# Fitting a helical minibinder to a charged surface on a DUF4174 protein

The chemical problem at this site is how to bury a surface that is largely at home in water. Acidic loops flank a strand carrying lysine and arginine, with an exposed phenylalanine and a few small nonpolar residues among them. A binder has to cover the greasy parts while compensating any charges it takes out of solvent.

The target is a DUF4174 domain-containing protein from the Rhizobium/Agrobacterium group: MLKSLTAEIFGVDVDPRHGGASLADFEWRYRVLVIFPDSPNIEATRQASLLLAEADGLRERDLVVLEIGQTDVRVLFGPDEDLNPYAIRYDLDVADGFFSLLLVGKDGSVKIRSDEVVPCSTIFSLIDQKSAADRRVAN

The starting binder is a 64-residue minibinder: SEEARKKAERYQEALIRAFLRLLRGAENPDVDEDDFKVDLRYFLSILRKYREFLREVKKEEEQQ

Co-folded model of the target and the binder:
Amino acid sequence: MLKSLTAEIFGVDVDPRHGGASLADFEWRYRVLVIFPDSPNIEATRQASLLLAEADGLRERDLVVLEIGQTDVRVLFGPDEDLNPYAIRYDLDVADGFFSLLLVGKDGSVKIRSDEVVPCSTIFSLIDQKSAADRRVAN
Amino acid sequence: SEEARKKAERYQEALIRAFLRLLRGAENPDVDEDDFKVDLRYFLSILRKYREFLREVKKEEEQQ
């Protein structure tokens, strides 16, 4: 039995703590802010506006901002990538029809999961606190 | 109403997904405590909103 070939054929490792293959192009290089729009799209529009007003803060922290529509992914900030909205929803365990904001760390784990708009100060403080703690441990 | 029923179904799906994610995290010793709390808070937030939604639906039915 060729167990390594069957793993390669089915190739899907669903780990709730990992962003999955759908965001692999960003892993270890970027933190990913993922916006799932509501209907009507009020919270998603507000969240995006707050984030894009802080573009320098986003760039400083290696952040990408994605909006996950029903059939498409819009890269609101960061490098263009060909992304699958269905795979992202599946990998991140997100149901349709509700606003959600997620922060996926560089290690692929979810650091923020919110059904309400999150201020940039909250996002930046969380990232900055973890980065400072990581430097102290490294020393 | 039909819109209320559809919205209730969306809440129920969101709660089921969030709960299953929470259970997977609880059974995995490699999940760090802070990451587990993220999933717990999200589940509780959705649950609170669902309960509020059900109360509003009940109020609307009683006013008619």

Its first helix lies against target F98, A95 and D93, and its second follows the target from K111 to E116. Every structure and outcome here comes from prediction, with nothing measured at the bench. Each mutant is built on the current lead and compared with it.

## Y to E at position 11, D to E at position 39

Binder Y11 rests against target F98, while binder D39 forms salt bridges with target R17 and R113. With both mutated, computed binding drops sharply, and the model cannot place the binder reliably. Swapping an aromatic ring for a carboxylate beside a phenylalanine looks like the harsher change, but this mutant cannot separate the two.

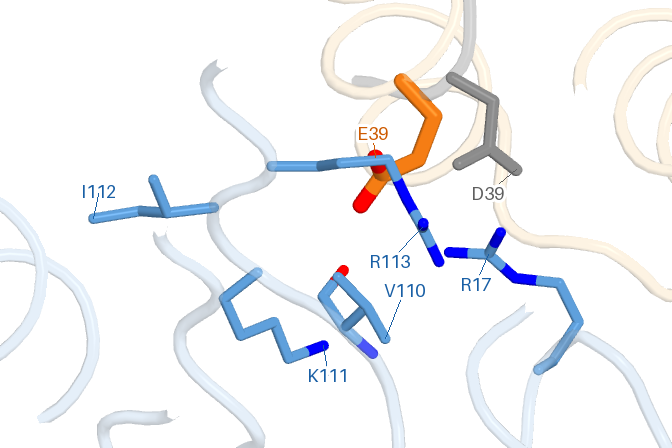
D to E at position 39, overlaid on the lead's pose near target R17, K111 and R113, with the old side chain gray, the new one orange and target residues blue. Each close-up shows one of several predicted models, with close polar atoms joined by dashes; the text counts only contacts that most of the models share.

## Y to E at position 42

Binder Y42, on the second helix, lies across target R113, S114 and D115 and hydrogen-bonds to S100. The glutamate mutant scores below the lead, with no dependable docking. It probably suffers from losing a broad, flat packing surface and from bringing negative charge close to target D115.

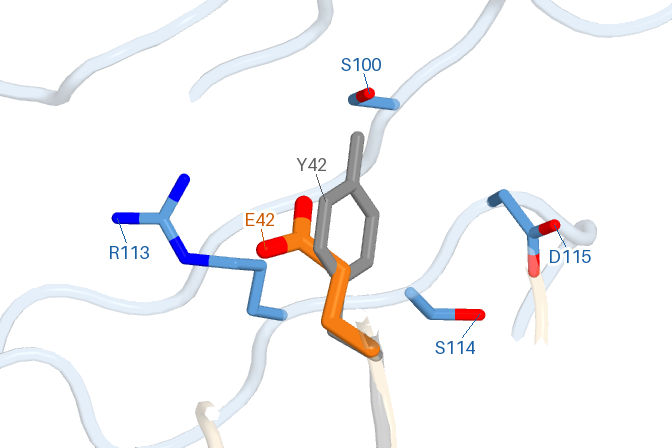
Y to E at position 42, overlaid on the lead's pose beside target S100, R113, S114 and D115.

## S to T at position 45

About a turn further along, binder S45 hydrogen-bonds to target D115. Threonine is expected to hurt badly, and the binding mode becomes uncertain. The hydroxyl is still there, so the contacts do not readily explain this. Perhaps the branched side chain cannot aim it the same way from a helix.

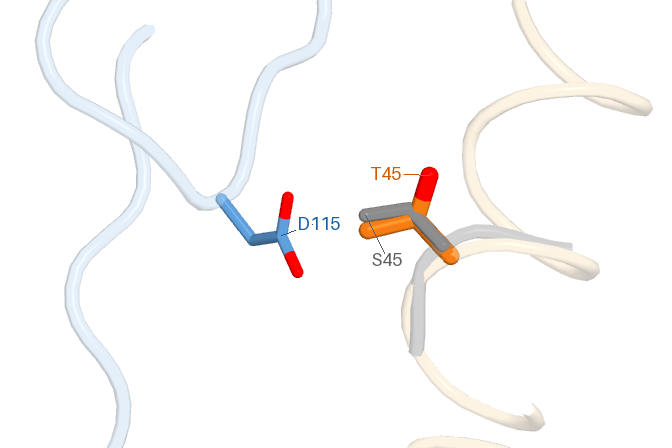
S to T at position 45, overlaid on the lead's pose next to target D115.

## R to Y at position 21

Binder R21, on the first helix, makes a salt bridge with target D93 and touches R113, sitting close to the like charges of both that arginine and target R17. Tyrosine comes out behind in the prediction and yields no trustworthy pose. The pairing with D93 seems to be worth more than any relief from repulsion.

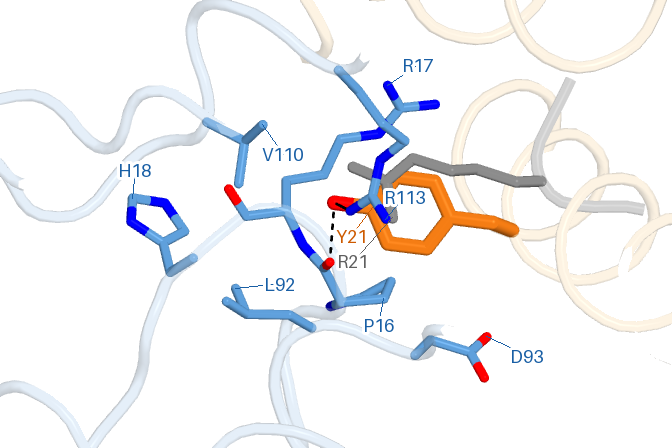
R to Y at position 21, with target R17, D93 and R113.

## R to M at position 17

The binder's own R17 leans on target A95 and has no salt bridge across the interface. With methionine, computed binding goes up, and this mutant becomes the current lead.

M17 spreads over target D93, V94 and A95. A flexible, uncharged side chain plausibly suits this partly nonpolar loop better than an unpaired charge does. Contacts also shift around target F98, which gains binder I46 and loses binder R10.

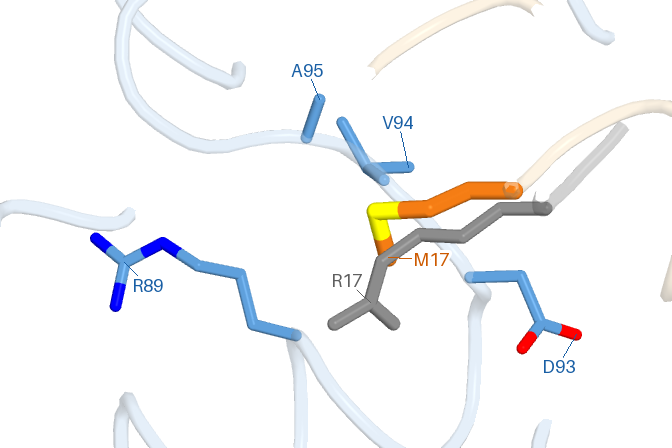
R to M at position 17, with target R89, D93, V94 and A95.

## R to Q at position 21

In the new lead, binder R21 still pairs with target D93 and lies against R113. The glutamine mutant scores far below it and has no well-defined position on the target. Glutamine can donate hydrogen bonds, but it is shorter and neutral, which again suggests that D93 needs a positive partner within reach.

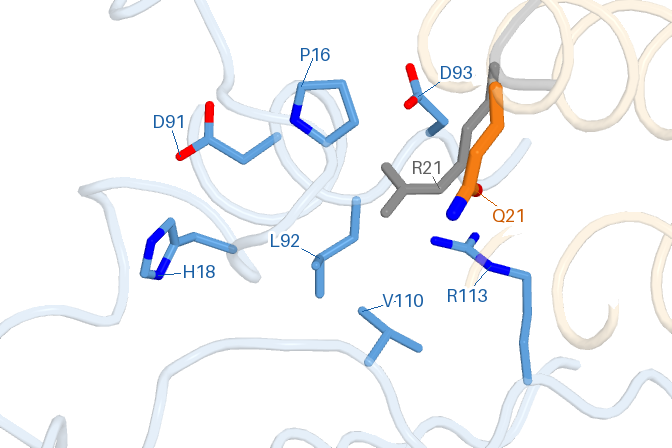
R to Q at position 21, overlaid on the lead's pose near target L92, D93 and R113.

## I to D at position 46, K to R at position 49

Binder I46 touches target F98 and D115. Binder K49 forms salt bridges with target D115 and E116 and hydrogen-bonds to the D115 backbone. Together the mutations are expected to hurt a great deal, and the predicted complex is unreliable. An aspartate between a phenyl ring and another carboxylate is the natural suspect, although arginine may also fit poorly where lysine sat.

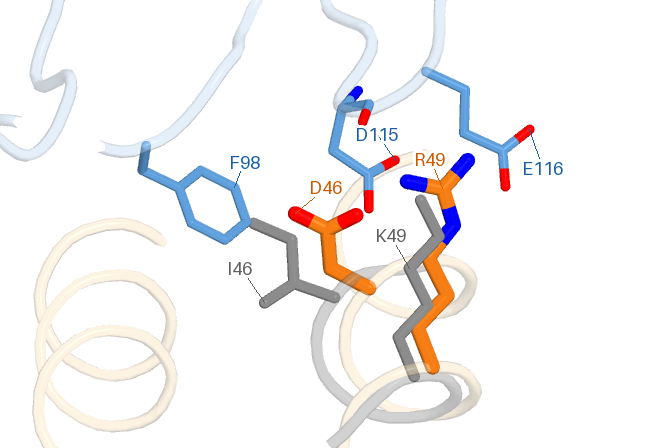
I to D at position 46 and K to R at position 49, overlaid on the lead's pose with target F98, D115 and E116.

## Y to L at position 42

Binder Y42 still covers target R113 through D115, with its hydroxyl at S100. Computed binding falls steeply with leucine, and no convincing pose emerges. Hydrophobicity alone appears insufficient here: a shorter, branched side chain probably cannot lie along this stretch as a ring does.

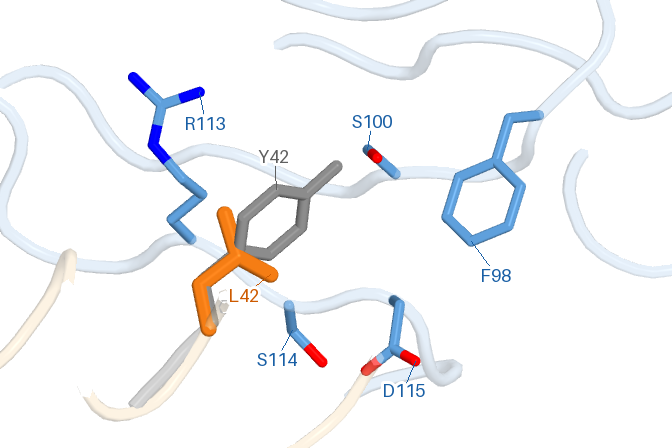
Y to L at position 42, overlaid on the lead's pose among target F98, S100, R113, S114 and D115.

## R to N at position 21, R to V at position 24

Binder R21 and R24 both form salt bridges with target D93. The double mutant comes out far behind in the prediction, with its placement unresolved. The likely cause is that D93 loses these positive partners. Since mutating position 21 alone is already costly, this says little about position 24.

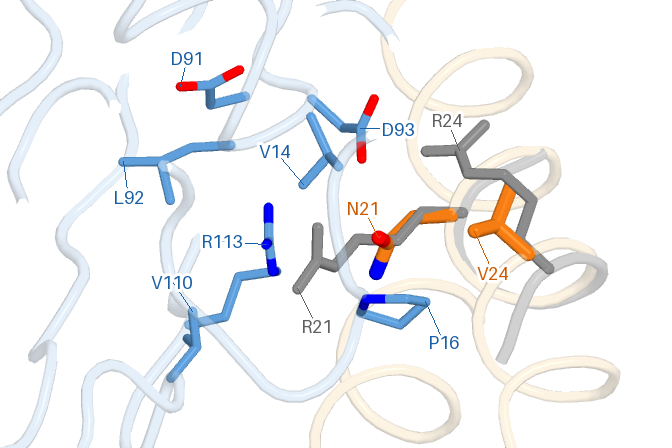
R to N at position 21 and R to V at position 24, overlaid on the lead's pose near target P16, D93 and R113.

## D to H at position 35, D to V at position 39

These aspartates on the binder's second helix face the basic strand, D35 pairing with target K111 and D39 with target R113. Replacing both sends computed binding a long way down and leaves the docking in doubt. The strand presumably needs negative charge opposite it, though the share of each aspartate is unknown.

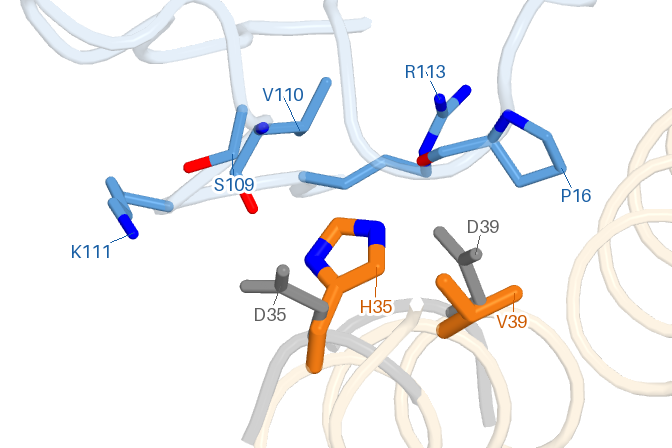
D to H at position 35 and D to V at position 39, overlaid on the lead's pose with target V110, K111 and R113.

## A to G at position 14, M to I at position 17

Binder A14 sits against target F98, and binder M17 covers the loop from D93 to A95. This mutant scores far below the lead, and the model settles on no clear arrangement. Glycine removes a methyl group and tends to loosen helices, while isoleucine is stiffer and shorter than methionine. Either could be responsible.

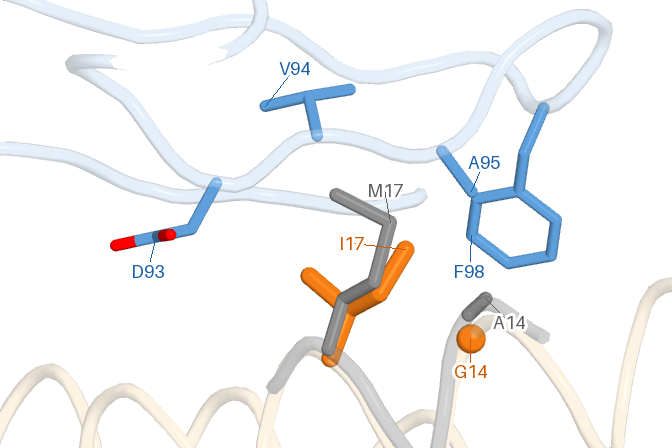
A to G at position 14 and M to I at position 17, overlaid on the lead's pose with target D93, V94, A95 and F98.

## R to H at position 21

Histidine takes the place of the binder arginine that lies between target D93 and R113. It is expected to hurt severely, and the pose is again uncertain. Being short and mostly neutral at physiological pH, histidine probably cannot maintain the salt bridge, a shortcoming it shares with tyrosine and glutamine.

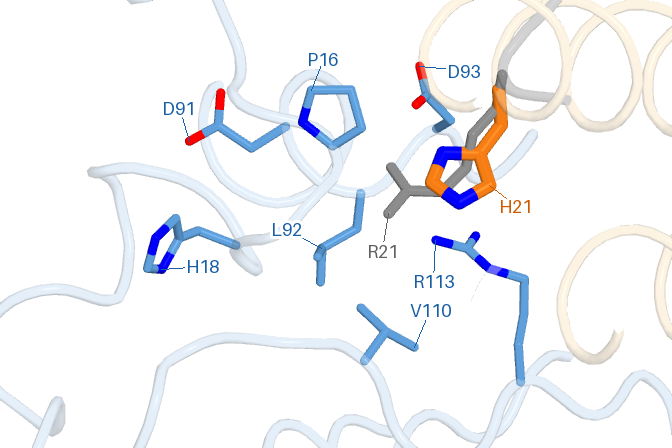
R to H at position 21, overlaid on the lead's pose near target H18, D93 and R113.

## K to R at position 7, D to E at position 39

Binder K7, early in the first helix, has no persistent contact with the target, and binder D39 pairs with target R113. The mutant comes out ahead in the prediction, so both mutations enter the current lead.

R7 hydrogen-bonds to the backbone of target G97, and E39 keeps the salt bridge while also resting against R113. Elsewhere, binder R10 returns to target F98, binder R21 adds a hydrogen bond to the D93 backbone, and binder D34 pairs with target K130. Binder Y42 loses its hydrogen bond to S100 and its contact with D115.

Extra reach may help at both positions, but neither mutation can be credited alone. Because E39 is acceptable here, glutamate at position 11 becomes the likelier culprit in the first mutant, allowing for the different background.

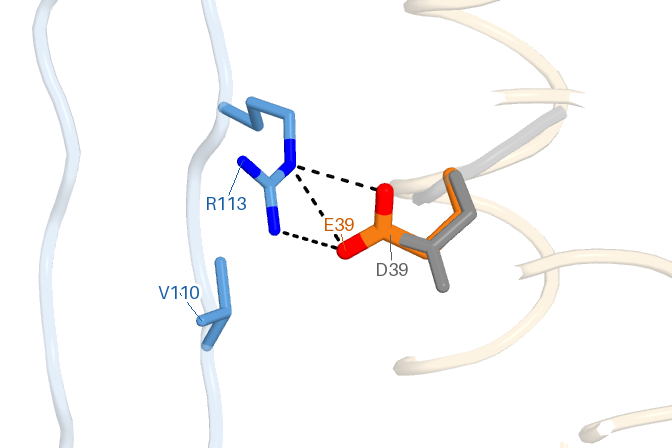
D to E at position 39, with target V110 and R113.

## R to K at position 10, R to L at position 21

Binder R10 lies against target F98, and binder R21 now holds both the side chain and the backbone of target D93. Computed binding goes down heavily, with no credible pose. Leucine can make neither polar interaction, which could well account for the loss, so the effect of lysine at position 10 remains open.

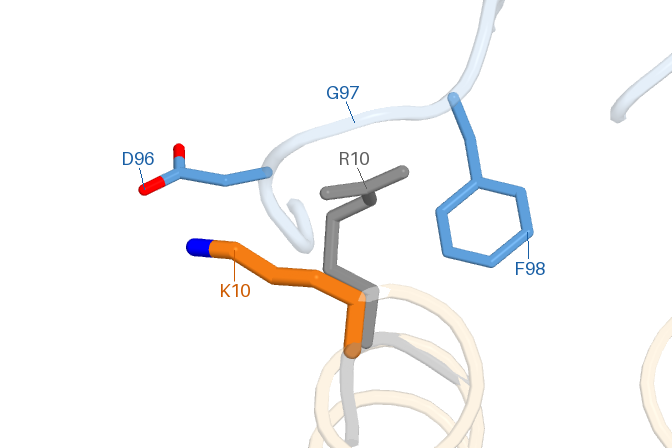
R to K at position 10, overlaid on the lead's pose beside target D96, G97 and F98.

## I to M at position 46

Binder I46 is nestled against target F98 and D115. Methionine scores above it and is carried forward into the current lead. M46 touches the same residues, so the list of contacts does not explain the gain. An unbranched side chain may mold better to the phenyl ring, and methionine is also more comfortable in a helix.

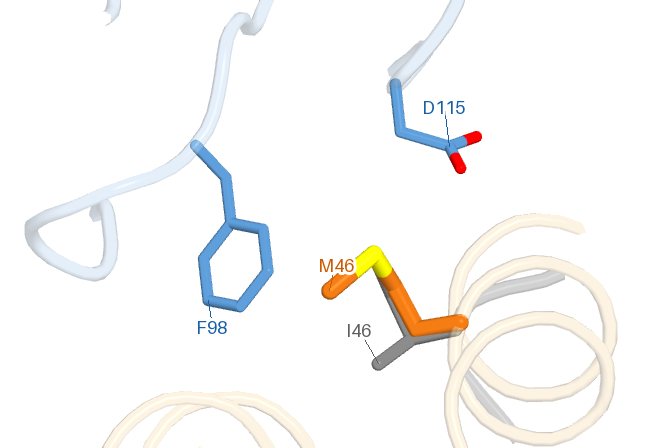
I to M at position 46, with target F98 and D115.

## Y to F at position 42

By now binder Y42 contacts target R113 and S114, without its earlier hydrogen bond. Phenylalanine leaves computed binding essentially unchanged, and the lead keeps its tyrosine. F42 covers the same residues and also touches D115. Set beside the glutamate and leucine mutants, this suggests that the ring matters and the hydroxyl is dispensable, at least in this background.

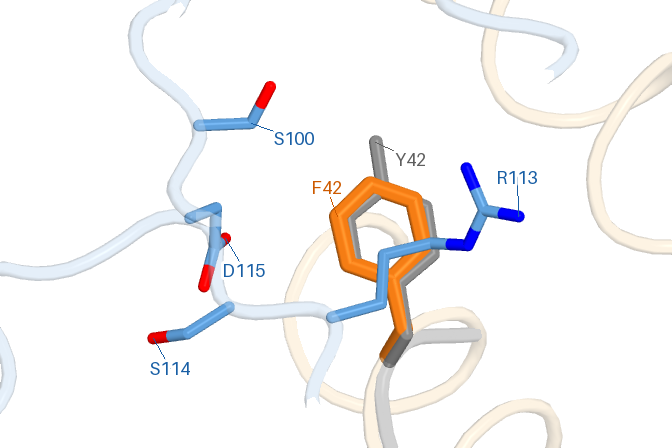
Y to F at position 42, with target S100, R113, S114 and D115.

## What the predictions favor

The best design overall carries K to R at position 7, R to M at position 17, D to E at position 39 and I to M at position 46. It scores far above the starting binder, and its interface is predicted with confidence.

Its sequence is: SEEARKRAERYQEALIMAFLRLLRGAENPDVDEDDFKVELRYFLSMLRKYREFLREVKKEEEQQ

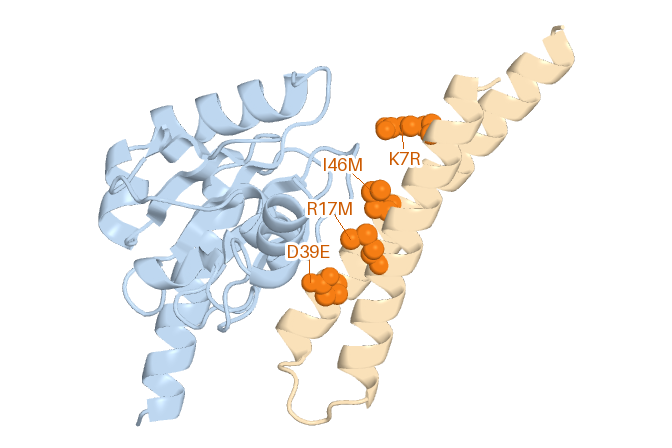
The final complex, with the target pale blue, the binder pale orange and the side chains that differ from the start as orange spheres.

The predictions favor enclosing target F98 with binder R7, R10, Y11, A14 and M46, with R7 also reaching the G97 backbone. Methionine is preferred to arginine at binder position 17, over the target loop from D93 to A95, and to isoleucine at position 46. Position 42 wants an aromatic ring across target R113 and S114, while binder V38 covers the strand just before them.

Around this packing, the favored charges complement the target's. The best-supported case is binder R21 against target D93, since every replacement lowers computed binding. Binder D34, D35 and E39 meet target K130, K111 and R113 respectively, and binder S45 and K49 attend to target D115, although of these only S45 is mutated alone.

The predictions argue against neutral residues at position 21, glutamate or leucine at 42, and even threonine at 45. On the weaker evidence of double mutants, they also discourage carboxylates beside target F98 and stripping away the acidic residues that face the target's basic strand.